The target is a DUF3859 domain-containing protein from Thioalkalivibrio.

Target sequence: MKEIWDGSMDTVYYTSDEATLRAPCKVTIGRDQISVSYDLEGENYQYTGTADAPGHFILALANRPEETGGATLHRFPNSKLLEGYWEEGGVKGFWRIRLHEKVEPLGG

Starting minibinder sequence: MITKKELVKEIISDLREQIDDLKEIIENPEIAKDLGIPNEEVVEYAKHDLADKLDQLEFFTKLEKEMQ

Predicted starting complex, target first:
């Protein structure tokens, strides 16, 4: 069963002065799957990925065909903090995601 | 509003604390027994996390230097 979380993300771009602090995001996370969705300036971004090692996820931007994006996220067991590298639109950076409240998945 | 420089400093500080914690767990996984995970698995998770955080620390340390 996958968990769904309301969270917040910080991002830091390597080559620009731009940073995002505490932007809302939605995280779906399971044993070997992950998805992170957020809105920025009215645009929705969705990263999806799979685990390639214990607690290590590799993600790619999934919903914007004209852009490229990649990321990693690490989660220590039961932690509410994920951190990793993040690259979007050719700009490299770091993202840190804090899980705040678990959202109850809909039954059906 | 926080500046990028201030955020980078916060990230570096957090990484150093996390690295110290992970090193301690690797040396003595019993301190993380509340996770309910066998010691060998805890160490494996911690080693993966530590490697990534060391890479991140190197990255941000260089970035902080370049921002000065």
């Amino acid at each position: 069963m996958k968990e769904i979380w309301d969270g917040s993300m910080d991002t830091v771009y390597y080559t620009s002065d731009e940073a995002t602090l505490r932007a809302p995001c939605k995280v779906t996370i399971g044993r070997d799957q992950i998805s992170v969705s957020y809105d920025l300036e009215g645009e929705n971004y969705q990263y999806t990925g799979t685990a390639d090692a214990p607690g290590h996820f590799i993600l790619a931007l999934a919903n914007r065909p004209e852009e490229t994006g990649g990321a990693t996220l690490h989660r220590f067991p039961n932690s509410k903090l994920l951190e990793g590298y993040w690259e979007e639109g050719g700009v490299k950076g770091f993202w840190r995601i804090r899980l705040h409240e678990k959202v109850e998945p809909l039954g059906g | 509003m926080i500046t990028k420089k201030e955020l980078v400093k916060e990230i570096i500080s957090d990484l150093r604390e996390q690295i110290d914690d992970l090193k301690e767990i690797i040396e003595n996984p019993e301190i993380a027994k509340d996770l309910g995970i066998p010691n060998e698995e805890v160490v494996e998770y911690a080693k993966h996390d530590l490697a990534d955080k060391l890479d991140q620390l190197e990255f941000f340390t260089k970035l902080e230097k370049e921002m000065q």

All structures and binding effects described here come from computer models, and none is an experimental observation.

Round 1 tests Q18M/D49Q. The binder's Q18, on helix 1, hydrogen-bonds to target E83, and its D49, on helix 3, rests against target H74. Predicted affinity falls, and the starting design remains the incumbent, the best so far. The variant has no reliable pose from which to read contacts. Methionine cannot replace the hydrogen bond that glutamine donates to a carboxylate, which may matter, but either edit could be responsible.

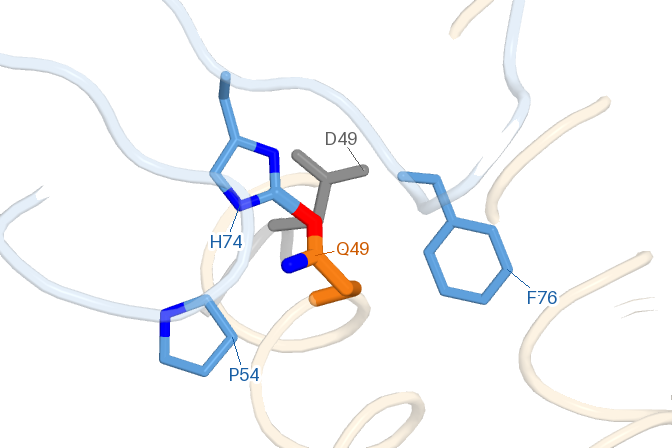
D49Q near target P54, H74 and F76, with the old side chain in gray, the new one in orange and target residues in blue. In every panel, a dashed line is a polar contact in that particular model; the description keeps to bonds found in a majority of the models.

Round 2 makes the single edit H48E on helix 3, where the histidine lies against target A53 and P54. The modelled interaction gets weaker, and the edit is dropped. The binder's placement becomes uncertain. A plausible reason is that alanine and proline offer a carboxylate nothing to compensate for the water it loses beside them.

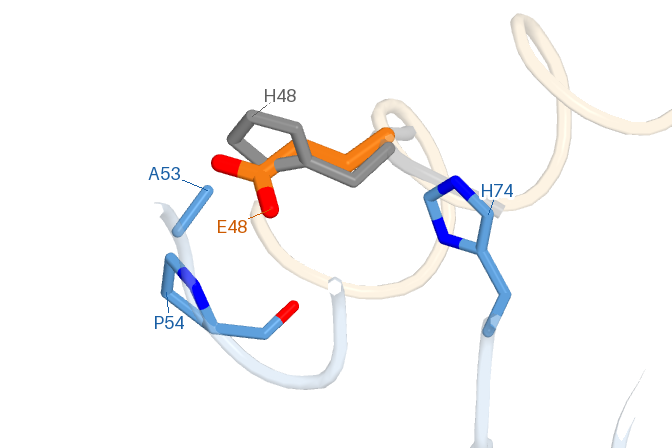
H48E beside target A53, P54 and H74, with the variant superposed on the earlier design's pose.

In round 3, I11W/A46E changes a helix 1 isoleucine that contacts target F94 and a helix 3 alanine that only grazes target F76. The result is a predicted loss, so neither edit is kept. No dependable complex emerges. Tryptophan may be too bulky for its site, or glutamate may be unwelcome beside an aromatic ring.

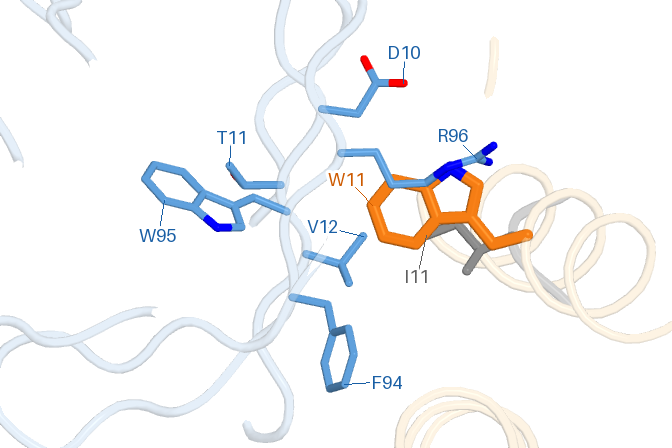
I11W with target V12, F94, R96 and neighboring residues.

Round 4 tries D14Y/E44I. Binder D14, on helix 1, forms a salt bridge with target R96, while binder E44, on helix 3, leans on target P54. Predicted affinity is lower and the incumbent stays. The model cannot place this variant with confidence. Tyrosine gives up the charge that pairs with the arginine, a reasonable suspect, although E44I may contribute.

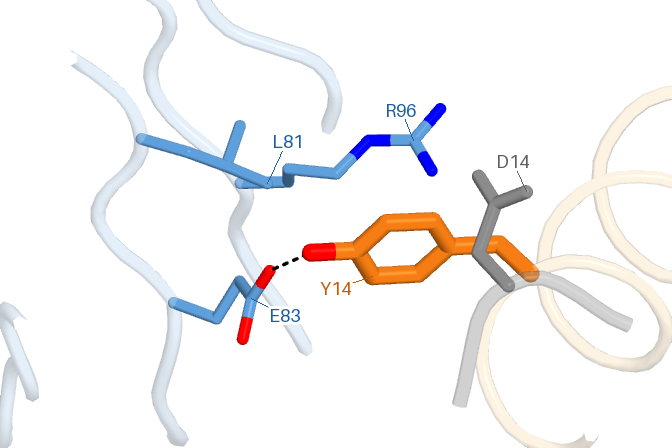
D14Y near target L81, E83 and R96.

Round 5 turns to the binder's N-terminal loop with I2L, replacing a residue that sits against target L21. Predicted affinity is essentially unchanged, and I2 is retained. The leucine just brushes target L21 and R22. The side chains are isomers, and this peripheral site seems indifferent to where they branch.

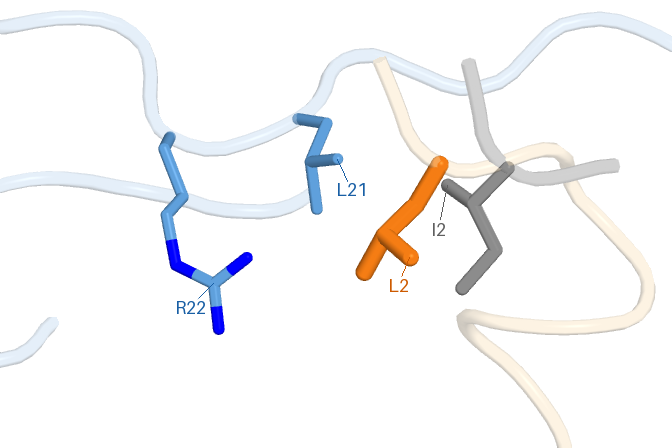
I2L beside target L21 and R22.

Round 6 combines E10Y/F60H. On helix 1, E10 forms salt bridges with target R22 and R96; on helix 3, F60 covers target V12 and F94. The modelled interaction gets stronger, and the variant becomes the incumbent. Binder Y10 trades the salt bridges for a hydrogen bond to target R98. Binder H60 keeps the F94 contact and hydrogen-bonds to target Y14, so a polar ring may suit a spot bordered by both phenylalanine and tyrosine. Elsewhere, binder D55 now bonds to target Y85 through its side chain instead of its backbone, and binder D14 comes close to the like charge of target E83. The credit cannot be divided between the edits.

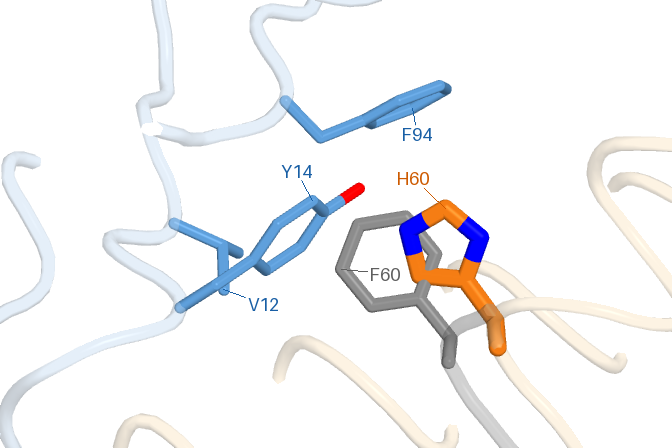
F60H among target V12, Y14 and F94.

Round 7 uses D55E to lengthen the helix 3 aspartate that hydrogen-bonds to target Y85. Predicted affinity falls, and the incumbent keeps D55. The glutamate lies against Y85 without making the bond. Binder K4 picks up target A19, but binder H48 loses target A53 and binder H60 loses its bond to target Y14. With these neighbors, the extra methylene appears to disturb contacts along the helix.

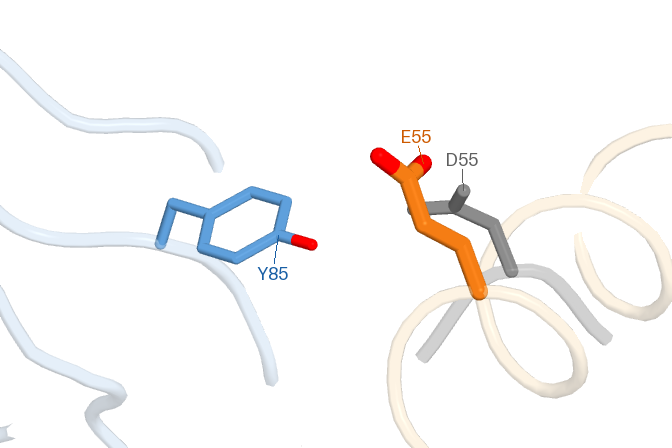
D55E next to target Y85.

Round 8 brings two edits to helix 1, L7F/Q18A. Binder L7 nestles against target V12, and Q18 supplies the hydrogen bond to target E83. The predicted loss is large, and both edits are discarded. There is no trustworthy pose to inspect. Phenylalanine could crowd the leucine's site, and alanine cannot make the bond, so the binder may be disturbed at two places along one helix.

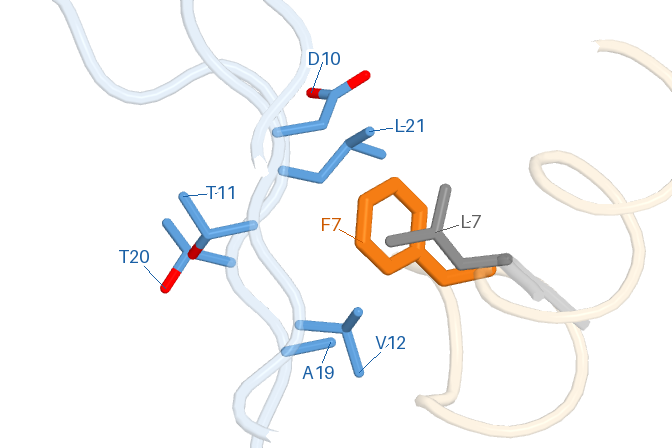
L7F with target V12, A19, L21 and neighboring residues.

In round 9, L22K replaces a helix 1 leucine that touches F76, on a loop of the target. Predicted affinity rises, and K22 joins the incumbent. The lysine still contacts F76, and binder A46 and D49 now settle against that ring too. Lysine's methylenes can cover an aromatic surface while its charged tip stays in water. No new salt bridge to the target appears, so a closer fit around F76 is the likelier explanation.

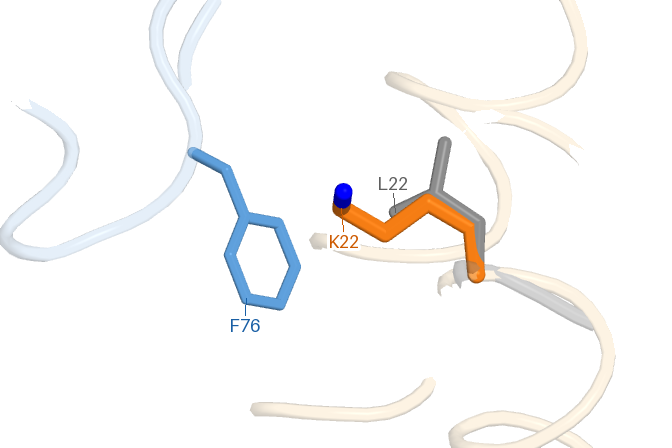
L22K beside target F76.

Round 10 examines D14E/Q18E. Binder D14 pairs with target R96 while sitting near target E83, the hydrogen-bond partner of binder Q18. Predicted affinity is lower, and the pair is set aside. Binder E14 now forms salt bridges with target R96 and R98, and binder E18 also reaches R96. However, E18 puts a negative charge beside E83 in place of the hydrogen bond. Binder Q56 gains contact with E83, while binder Y45 loses target G55. Repulsion and the missing bond may outweigh the added salt bridges, a reminder to check every charge around a new ion pair.

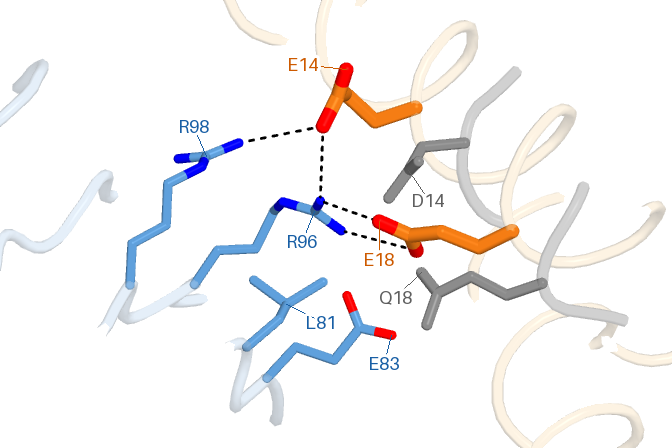
D14E and Q18E near target L81, E83, R96 and R98.

Round 11 edits adjacent helix 3 residues with D55E/Q56M. Binder D55 hydrogen-bonds to target Y85, while Q56 bonds to target H74 and lies against H74, Y85 and F94. This brings a predicted gain, and both edits are carried forward. Binder M56 contacts all three rings as well as target E83, and binder E55 both rests on Y85 and hydrogen-bonds to it. Binder D52 takes over from D49 in bonding to H74, and binder K53 closes against E83, though binder V8 loses target V12.

Flexible, nonpolar methionine plausibly fits this aromatic cluster better than an amide does. Since D55E alone lowers predicted affinity in round 7, either Q56M outweighs it or the new surroundings suit the longer acid. Q56M is not tested alone, so both readings stand.

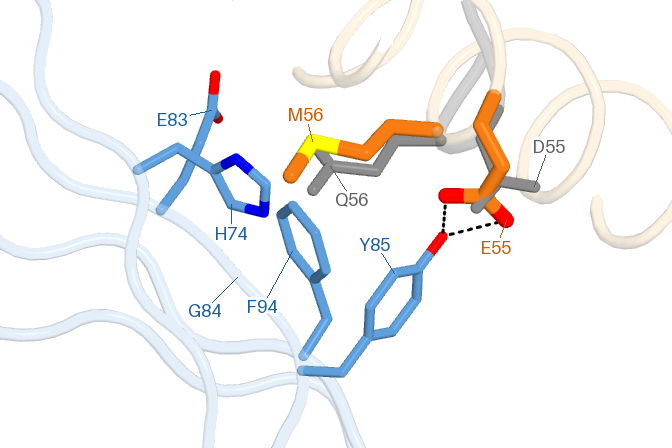
Q56M and D55E with target H74, E83, Y85 and F94.

Round 12 pairs M1H/H48V. The binder's first residue has no persistent contact with the target, and H48 rests on target P54. Predicted affinity is higher, making this variant the incumbent. Binder H1 also stays clear of the target, whereas V48 touches target A53, P54 and H74. The contacts point to the valine, although no variant separates the edits. A compact hydrophobic group suiting this patch would also agree with the predicted loss for glutamate in round 2.

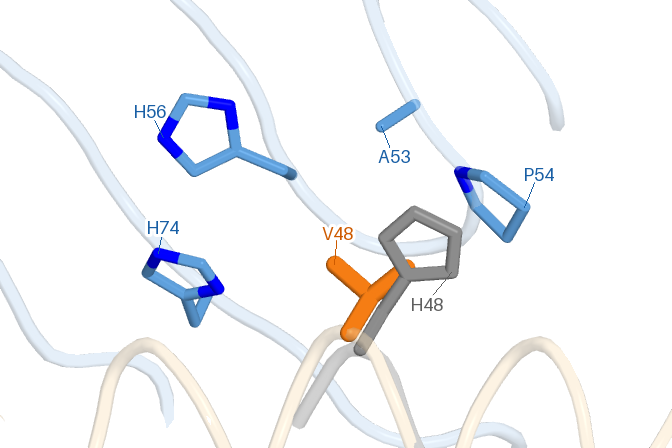
H48V among target A53, P54, H56 and H74.

Round 13 tests F59L on helix 3, where the phenylalanine contacts target Y14 and Y85. The modelled interaction is about as strong as before, and F59 stays. Leucine reaches both tyrosines, although binder E55 loses its hold on Y85. An aromatic ring seems unnecessary here.

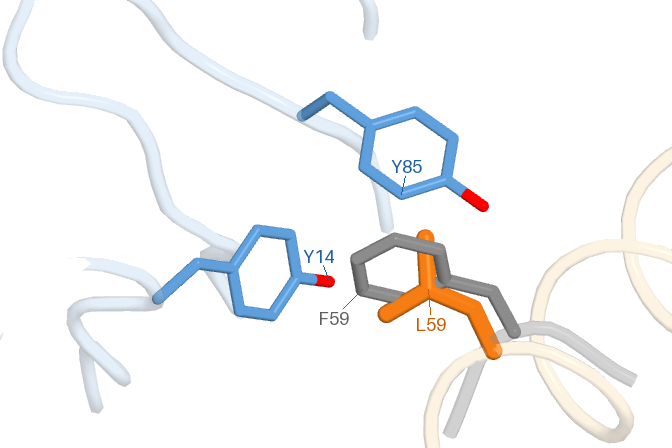
F59L with target Y14 and Y85.

In round 14, V42G/A46L alters two helix 3 residues near target F76: V42 skims the ring and A46 sits against it. Predicted affinity falls sharply, and the incumbent is unchanged. The variant has no convincing bound arrangement. Glycine tends to destabilize helices, and leucine may not fit the space that alanine fills. Both larger residues tried at position 46 come with predicted losses, but each has a companion edit.

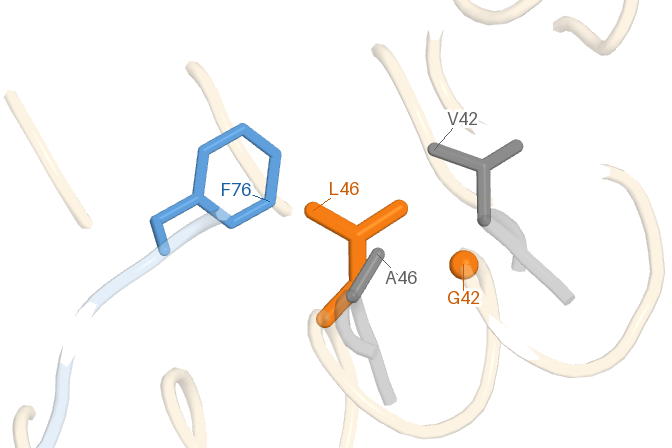
A46L and V42G near target F76.

Round 15 returns to helix 1 with I11F/Q18V. Binder I11 lies against target F94 and R96, and Q18 bonds to target E83. The modelled interaction gets much weaker, so neither edit survives. Binder F11 keeps both contacts and adds target V12, and binder K4 gains a bond to the backbone of target Y14. Binder V18, however, has no lasting partner. On helix 3, A46 and D49 leave target F76, and K53 loses its salt bridge to E83. A bulkier residue at 11, the missing bond at 18, or both may shift how the binder sits.

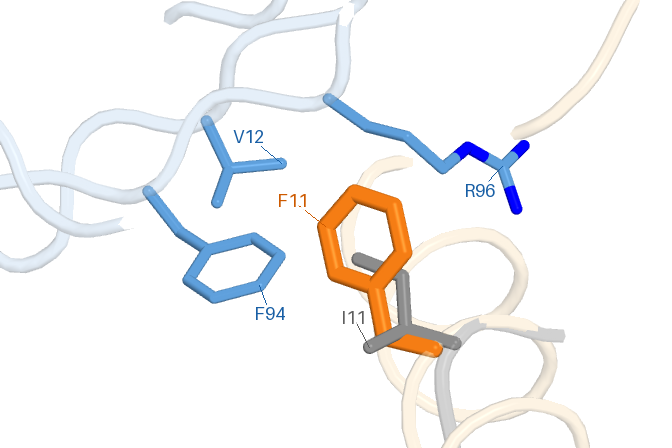
I11F with target V12, F94 and R96.

Round 16 tries E44L/F59E on helix 3. Binder E44 contacts target P54, and F59 touches target Y14 and Y85. Predicted affinity holds roughly level, and the edits are not adopted. Binder L44 makes only glancing contact with P54, binder E59 touches just Y14, and binder E55 again loses Y85. Unless opposing effects cancel, these contacts seem to contribute little.

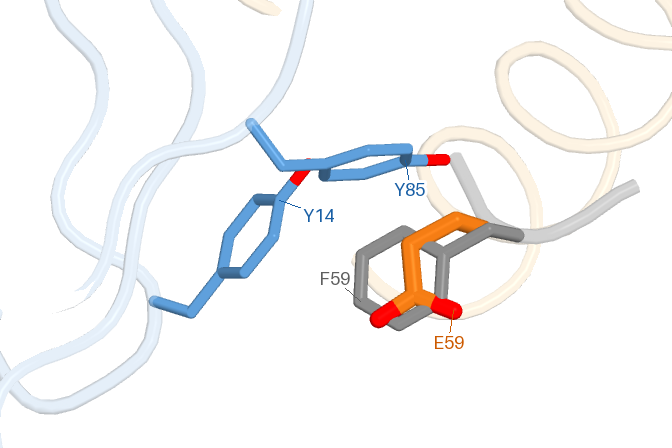
F59E near target Y14 and Y85.

Round 17 makes I2L/Q18N, changing the loop residue on target L21 and the glutamine bonded to target E83. The outcome is a predicted loss, and the incumbent stands. Binder L2 still contacts L21, but N18 loses the hydrogen bond and only brushes target L81. Binder K53 also lies less closely against E83. Because I2L is neutral in round 5, albeit in an earlier design, Q18N is the probable cause. Asparagine has the same amide but seems one methylene too short.

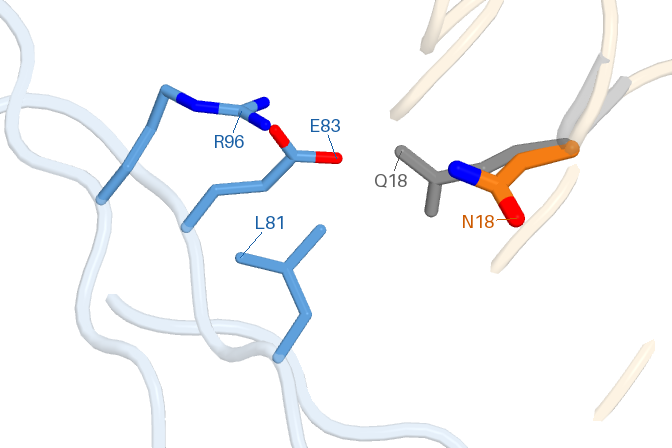
Q18N near target L81, E83 and R96.

Round 18 tests L15M/Y45I. Binder L15, on helix 1, scarcely meets target E83, while Y45, on helix 3, spans target P54, G55, F76 and P77. Predicted affinity shows no clear change, so the incumbent is retained. Binder I45 keeps only F76 and P77, and binder M15 reaches target F94. Among other shifts, binder D52 gains a hydrogen bond to target H56, binder E44 leaves P54, and binder L7 trades target L21 for D10. The added and lost contacts may roughly balance.

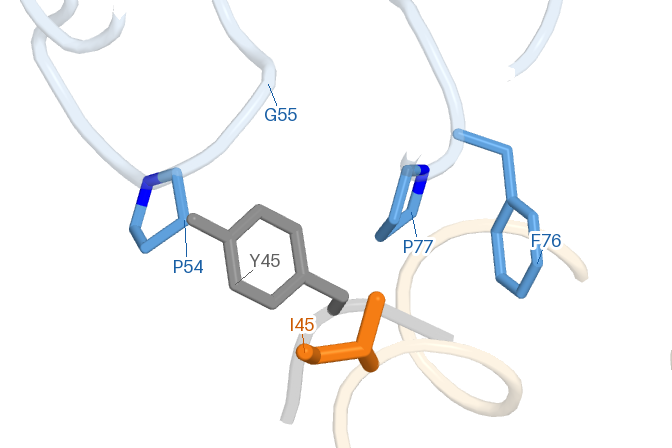
Y45I with target P54, G55, F76 and P77.

The best design overall is the incumbent from round 12, carrying M1H/E10Y/L22K/H48V/D55E/Q56M/F60H. Its predicted affinity is far higher than that of the start, and its interface is modelled with confidence.

Final sequence: HITKKELVKYIISDLREQIDDKKEIIENPEIAKDLGIPNEEVVEYAKVDLADKLEMLEFHTKLEKEMQ

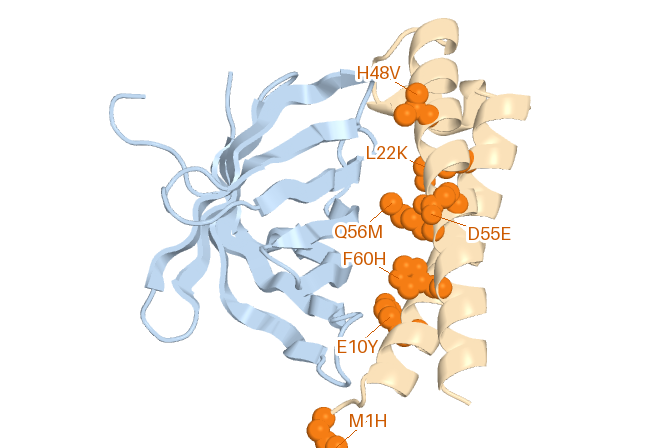
The final complex, with the target in pale blue, the binder in pale orange and side chains that differ from the start as orange spheres.

The predictions favor a binder that covers the target's exposed strands with moderately sized nonpolar side chains: L7 on target V12 and L21, I11 on target F94, M56 against target Y85 and F94, and V48 on target A53, P54 and H74. Around target F76, they favor the long chain of K22 and the small A46, with binder I25, L35, Y45 and D49 completing the enclosure.

The favored polar contacts depend on reach and charge. Glutamine at binder position 18 has the most consistent support, since every variant replacing it has lower predicted affinity, although each includes a second edit. The best design also pairs binder K53 with target E83, D14 with target R96, D52 with target H74 and H60 with target Y14, and anchors K4 to the target backbone at Y13 and S16. Binder position 2 accepts leucine, and 59 appears to accept leucine or glutamate. Position 10 is uncertain, as its bond to target R98 is not a steady feature of the final model.

The predictions argue against glutamate at binder position 48, and against lengthening D55 on its own. More tentatively, because the evidence comes from paired edits, they disfavor another acid facing target E83, aromatic bulk at binder positions 7 and 11, larger side chains at 46, and glycine at 42.